Fitting a nanobody to a greasy, proline-lined edge

A good binder for a flat, oily protein surface has to solve two problems at once. It must cover the hydrophobic area snugly, and it must deal with the polar groups and charges scattered around it. The target here, an antibiotic biosynthesis monooxygenase from Gammaproteobacteria, poses both. The site combines phenylalanines on a helix, a loop rich in prolines, and a neighboring strand, with a few lysines and an aspartate nearby.

The binder is a nanobody, a single antibody domain that reaches its target mainly through three loops, CDR1 to CDR3. Everything below is computed, not measured: the complexes are predicted structures, and each mutant is ranked by how good its predicted interface looks.

Target sequence: MIVIIATMKVKEGSGPEFESVMSELADAVRKDEPGNIQYTINLTSDGDYVILEKYKDQAAVQAHQKATHFKTSFPKLSQHLDGPPKIQFLKEVY
Starting nanobody sequence: DVQLQESGGGLVQAGGSLRLSCAASGSLDDMLWLGWWRQAPGKEREFVARILSPDDTQLADSVKGRFTISIDSAENTLALQMNRLKPEDTAVYYCFAFNWGDYWGQGTQVTVSS

Residues are numbered sequentially along each chain. Each mutant is built on the parent sequence, meaning the best design so far, and replaces it only if it is predicted to bind better.

In the starting model, the binder's Leu32 and Trp33 in CDR1 cover the target's Phe70 and Phe74 and its Leu81, Gly83 and Pro84, respectively. In CDR3, Phe96 and Phe98 sit on the proline loop, while Trp100 reaches a pocket formed by His64, Gln65, Phe70, Ile87 and Phe89. In CDR2, Leu52 touches Ser78, and Arg50 lies near Lys11, a charge of the same sign.

The first mutant carries Leu32Met, in CDR1. Assuming the binder acquires this edit, the complex is predicted to be about as stable as before, so the parent sequence stays. Met32 keeps the contacts with Phe70 and Phe74. Swapping one flexible, greasy side chain for another of similar size probably changes little here, even though Leu52 loses its contact with Ser78.

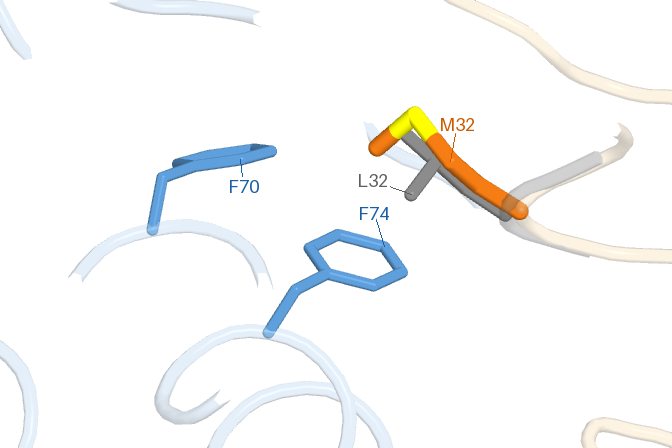
Leu32Met, with the old side chain in gray, the new one in orange, and the target's Phe70 and Phe74 in blue. These views use one predicted model apiece and draw its polar contacts as dashes; the text goes by what most predictions agree on, which may be fewer bonds.

The next mutant combines Trp33Tyr in CDR1, Thr57Lys in CDR2 and Phe98Trp in CDR3. Predicted binding goes up, and all three edits carry forward. Tyr33 still covers Gly83 and Pro84, adds Phe74, and hydrogen-bonds to the backbone of Asp82. Trp98 keeps Pro84, Pro85 and Ile87, adds Phe74, and hydrogen-bonds to the backbone of Pro85. Lys57 has no steady contact with the target. A likely reason for the gain is that both new aromatic residues pair greasy contact with a polar one, but the edits came together, so none can claim the credit yet.

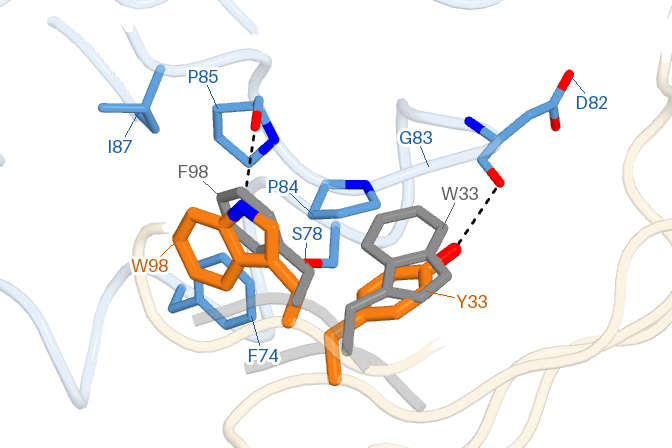
Trp33Tyr and Phe98Trp, shown with the target's Phe74, Ser78, Asp82, Gly83, Pro84, Pro85 and Ile87.

Trp98Phe now reverses one of those edits on its own. For this mutant, the predicted strength of binding shrinks, and Trp98 stays. Phe98 touches the same four residues, Phe74, Pro84, Pro85 and Ile87, but it has no polar group on its ring and loses the hydrogen bond to Pro85. Tyr33 also loses its hydrogen bond to Asp82. The inference is that tryptophan earns its place at 98 by being polar as well as greasy.

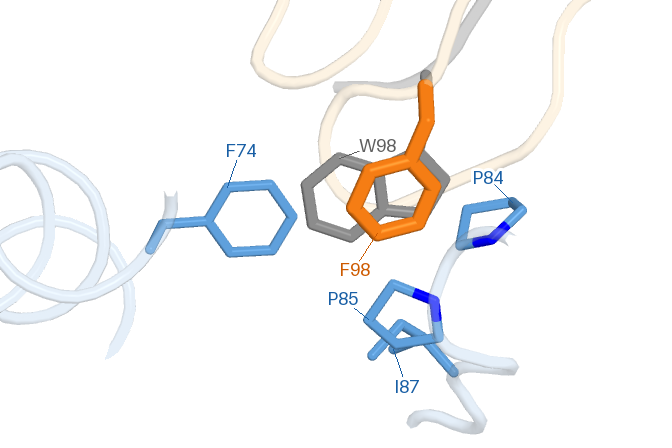
Trp98Phe, shown with the target's Phe74, Pro84, Pro85 and Ile87.

Gln58Lys, in CDR2, is predicted to be favorable, and it joins the parent sequence. Gln58 only grazes the target around Lys11, Ser78 and Asp82. Lys58 forms a salt bridge with Asp82 and a hydrogen bond to the backbone of Leu81. It also comes close to Lys11, which should repel it, so the attraction to Asp82 presumably outweighs that cost.

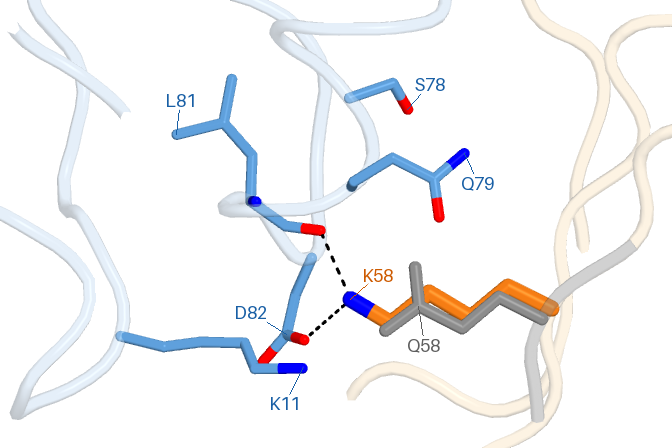
Gln58Lys, shown with the target's Lys11, Ser78, Gln79, Leu81 and Asp82.

Leu34Val, in CDR1, is predicted to yield a binder equivalent to the parent sequence, which therefore stands. Residue 34 has no steady contact with the target before or after the edit. Trimming one greasy side chain to a slightly smaller one, away from the interface, gives little reason for a change. Arg50 does lose a hydrogen bond to Ser78 that it held in the parent model, apparently at no cost.

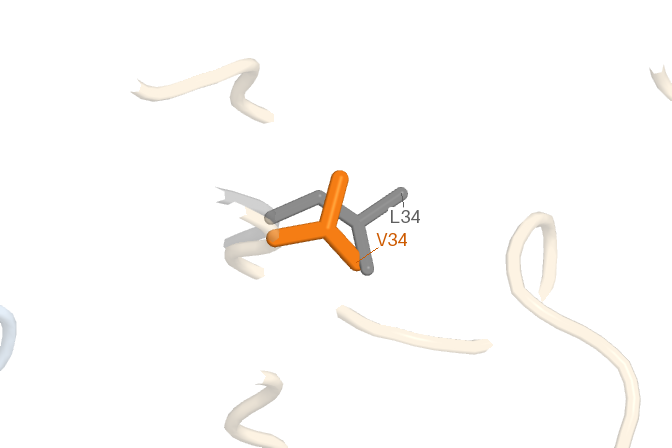
Leu34Val, at a position with no target residue close enough to be drawn.

Arg50Gln, in CDR2, comes next. With this edit, the complex is predicted to be far less stable, and arginine is kept. Gln50 has no steady contact, so the hydrogen bond to Ser78 is gone. That cannot be the whole story, because the previous mutant lost the same bond without harm. Tyr33 also loses its hydrogen bond to Asp82 and its contact with Phe74. The edit removes a positive charge, but the contacts do not show why that should cost so much.

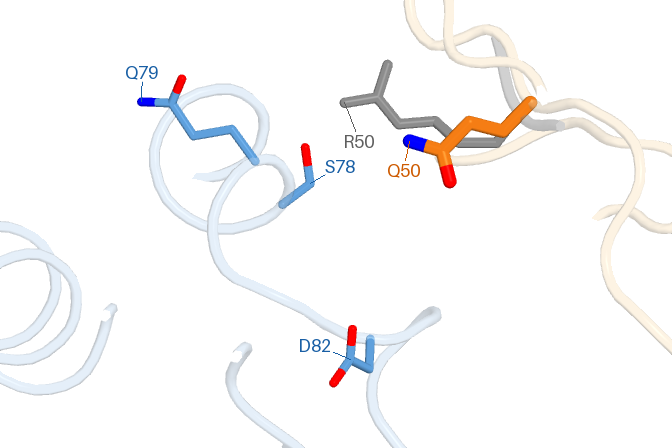
Arg50Gln, shown with the target's Ser78, Gln79 and Asp82.

Tyr33Lys puts a charged chain in the middle of CDR1. Predicted binding falls sharply against the parent sequence, and the edit is dropped. In the parent, Tyr33 lies against Phe74, Gly83 and Pro84 and hydrogen-bonds to the backbone of Asp82. With Lys33, the model no longer settles on a reliable placement, so there are no new contacts to read. A plausible reason is that lysine offers no aromatic face and brings a charge into a largely greasy spot.

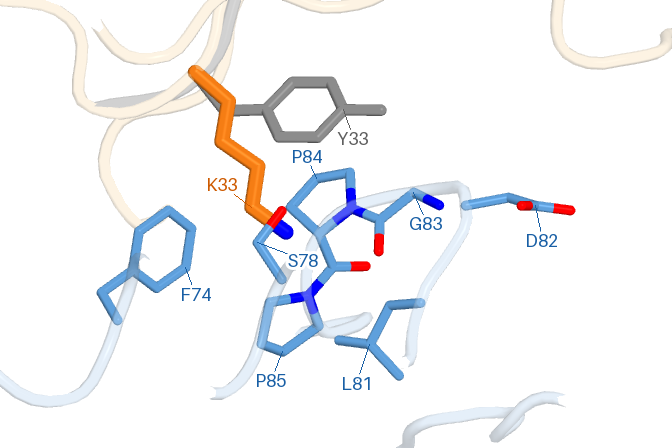
Tyr33Lys, laid onto the parent's pose, with the target's Phe74, Ser78, Leu81, Asp82, Gly83, Pro84 and Pro85.

Another mutant takes Leu52Asn and Asp56Arg in CDR2 together with Phe96Lys in CDR3. The combination is predicted to be strongly unfavorable, and the parent sequence remains. Before the edits, Leu52 touches Pro75, Phe96 touches Pro84, and Asp56 only skims Pro75 and Gln79. Afterward, the placement is again unreliable. Replacing two greasy contacts with polar or charged chains is a reasonable suspect, though the three edits cannot be separated.

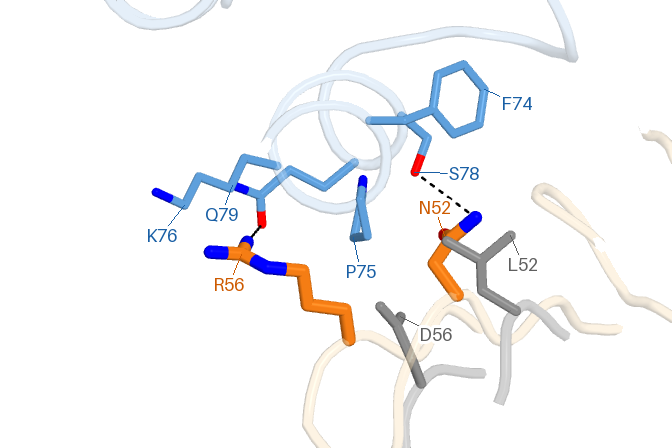
Leu52Asn and Asp56Arg, shown with the target's Phe74, Pro75, Lys76, Ser78 and Gln79.

Asp102Tyr lies near the end of CDR3. For this mutant, the predicted strength of binding persists, with no gain to carry forward. Asp102 hardly meets the target, near Lys86, whereas Tyr102 hydrogen-bonds to the backbone of Pro85 and Ile87. At the same time, Trp98 loses its own hydrogen bond to Pro85 and its contact with Ile87. The new contacts may simply be paid for by the lost ones.

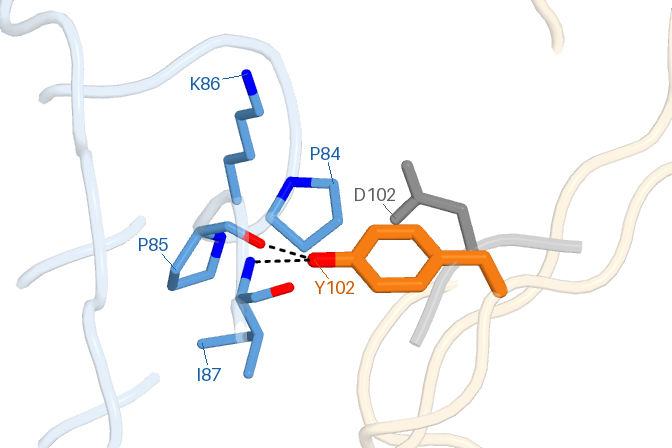
Asp102Tyr, shown with the target's Pro84, Pro85, Lys86 and Ile87.

Tyr33Trp, Asp56Asn and Trp98Phe are tried together. This mutant is predicted to be a looser binder, so the parent sequence holds. Trp33 covers more greasy surface, touching Phe74, Ser78, Leu81, Gly83 and Pro84, but the hydrogen bond to Asp82 disappears. Phe98 again lacks the bond to Pro85, and Asn56 still makes only slight contact. Trp98Phe is already predicted to hurt alone, so the share owed to Tyr33Trp stays open.

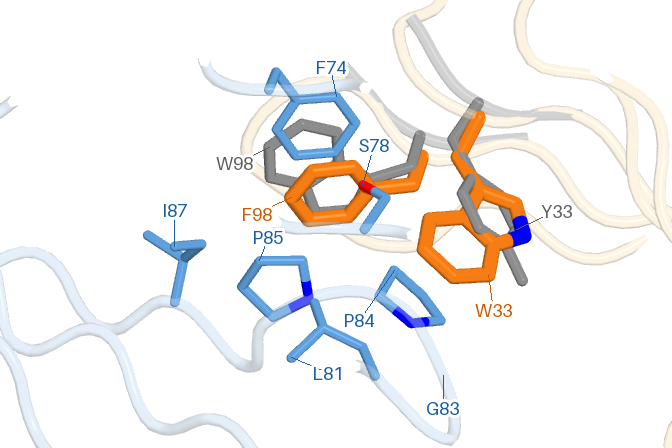
Tyr33Trp and Trp98Phe, shown with the target's Phe74, Ser78, Leu81, Gly83, Pro84, Pro85 and Ile87.

Tyr33Leu tests a purely greasy side chain at the same CDR1 position. The complex is predicted to be far less stable, and tyrosine stays. Leu33 has only a glancing contact with Phe74. It loses Gly83, Pro84 and the hydrogen bond to Asp82. Leucine is smaller than tyrosine and has neither a ring nor a hydroxyl, which fits the loss of both kinds of contact.

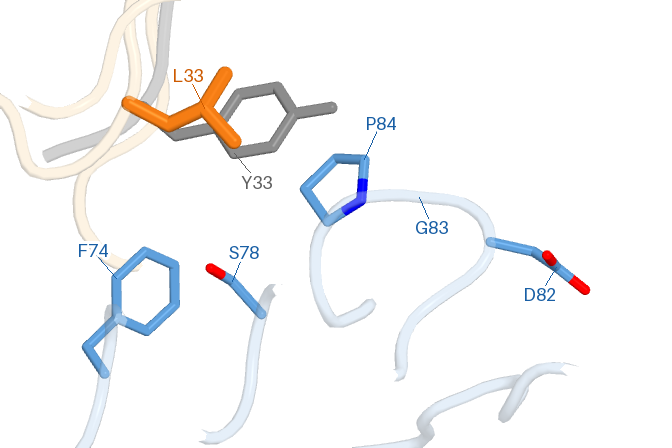
Tyr33Leu, shown with the target's Phe74, Ser78, Asp82, Gly83 and Pro84.

Trp100Tyr changes the CDR3 residue in the pocket. Predicted binding is far down against the parent sequence, and tryptophan remains. On paper, Tyr100 looks richer: it keeps His64, Gln65, Phe70, Ile87 and Phe89, adds Ile4 and Glu53, and hydrogen-bonds to Glu53 and His64. Elsewhere, though, Tyr33 loses its bond to Asp82. Tyrosine's smaller ring may fill the pocket less well, but the contact list alone does not explain so large a drop.

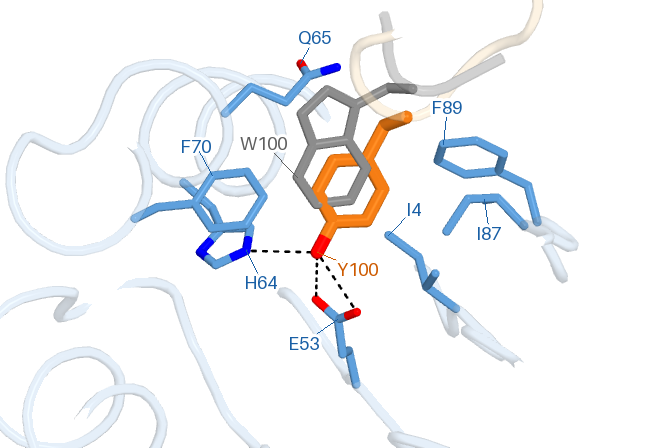
Trp100Tyr, shown with the target's Ile4, Glu53, His64, Gln65, Phe70, Ile87 and Phe89.

Phe96Trp enlarges a CDR3 side chain beside the proline loop. The edit is predicted to be unfavorable, and it is not kept. Trp96 still touches Pro84, just as Phe96 does. The change shows up next door, where Tyr33 gives up Gly83 and the hydrogen bond to Asp82 and bonds to Ser78 instead. The larger ring may be crowding its surroundings.

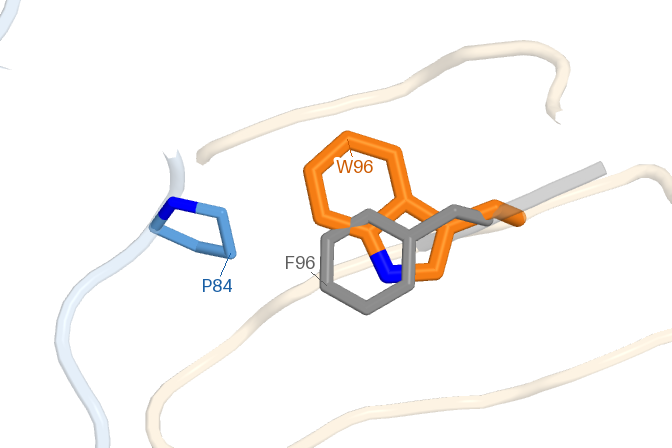
Phe96Trp, shown with the target's Pro84.

Tyr33Trp, Leu52Val and Trp100Tyr form the next combination. Its predicted strength of binding shrinks, and the parent sequence is unchanged. Trp33 again lacks the bond to Asp82. Val52 touches Phe74, Pro75 and Ser78, and Tyr100 again bonds to Glu53 and His64. Even a new salt bridge between the binder's Asp30 and Lys71 does not rescue the total. Trp100Tyr is costly by itself, so the other two edits cannot be judged from this result.

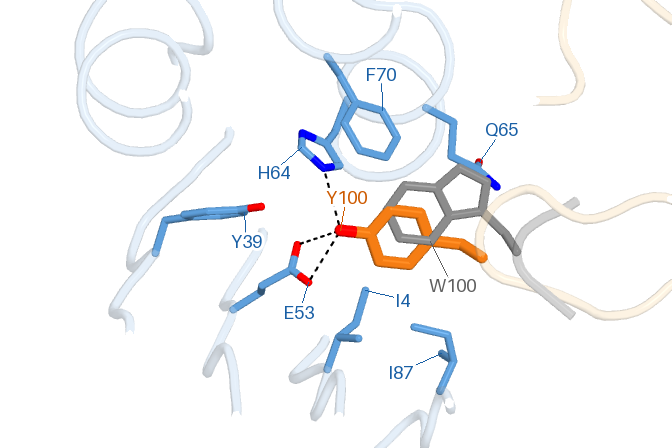
Trp100Tyr within this combination, shown with the target's Ile4, Tyr39, Glu53, His64, Gln65, Phe70 and Ile87.

Tyr33Leu, Leu52His and Trp98Ile are then applied together. The result is predicted to be a much looser binder, and none of the edits is kept. The model finds no dependable placement. Two aromatic residues that supply both greasy contact and hydrogen bonds are gone, which probably matters, and Tyr33Leu is already predicted to be harmful alone. The effect of Leu52His is hidden.

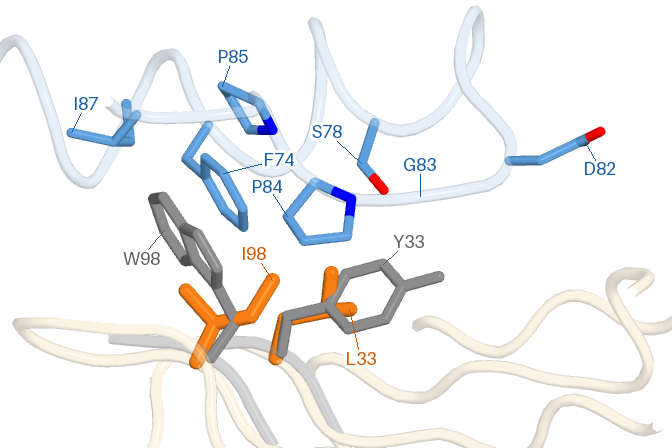
Trp98Ile and Tyr33Leu, laid onto the parent's pose, with the target's Phe74, Ser78, Asp82, Gly83, Pro84, Pro85 and Ile87.

Phe96Leu makes the CDR3 side chain beside the proline loop smaller. Assuming the binder acquires this edit, the complex is predicted to be more stable, and Leu96 enters the parent sequence. It keeps the contact with Pro84, and Tyr33 holds its bond to Asp82 while also touching that residue's side of the loop. Arg50 loses its bond to Ser78, again without visible harm. A compact greasy residue may simply fit better here, though the contacts change too little to prove it.

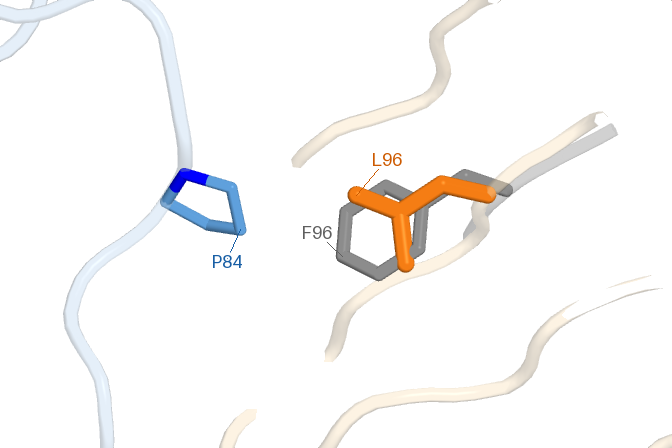
Phe96Leu, shown with the target's Pro84.

This last mutant is the overall best, and it is predicted to bind far better than the starting design. It carries Trp33Tyr, Thr57Lys, Gln58Lys, Phe96Leu and Phe98Trp.

Final nanobody sequence: DVQLQESGGGLVQAGGSLRLSCAASGSLDDMLYLGWWRQAPGKEREFVARILSPDDKKLADSVKGRFTISIDSAENTLALQMNRLKPEDTAVYYCLAWNWGDYWGQGTQVTVSS

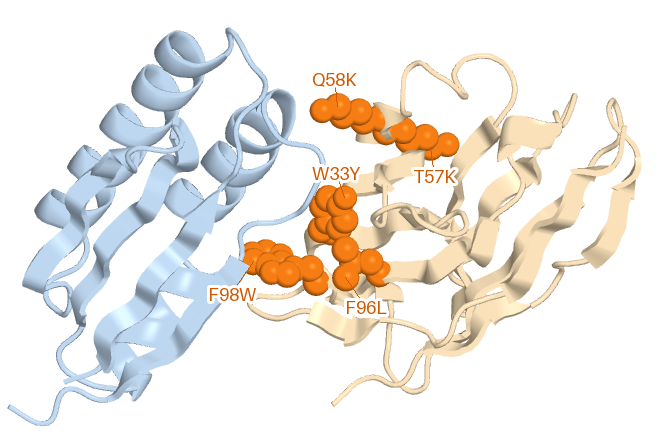
The whole final complex, with the target in pale blue, the binder in pale orange, and the side chains that differ from the start as orange spheres.

What does this target want from a binder? The predictions favor aromatic side chains that can also hydrogen-bond. Position 33 favors tyrosine over lysine or leucine; tryptophan there appears only alongside other edits, so its case is less certain. Position 98 favors tryptophan over phenylalanine, and position 100 favors tryptophan over tyrosine. Tyr33's bond to the backbone of Asp82 is a useful sign: every mutant modelled without it, once the parent has it, ranks worse.

At position 58, a lysine that can reach Asp82 is favored. Position 96 favors a compact greasy residue, with leucine ahead of phenylalanine and phenylalanine ahead of tryptophan. Arg50 is worth keeping, although its bond to Ser78 does not explain why. Position 32 tolerates either leucine or methionine. Leu52 gives greasy contact, but its replacements were never tested alone.

The main things to avoid are a charged or small aliphatic side chain at position 33 and the loss of tryptophan at 98 or 100. A longer contact list is also no guarantee: Tyr100 gains contacts and still ranks far worse.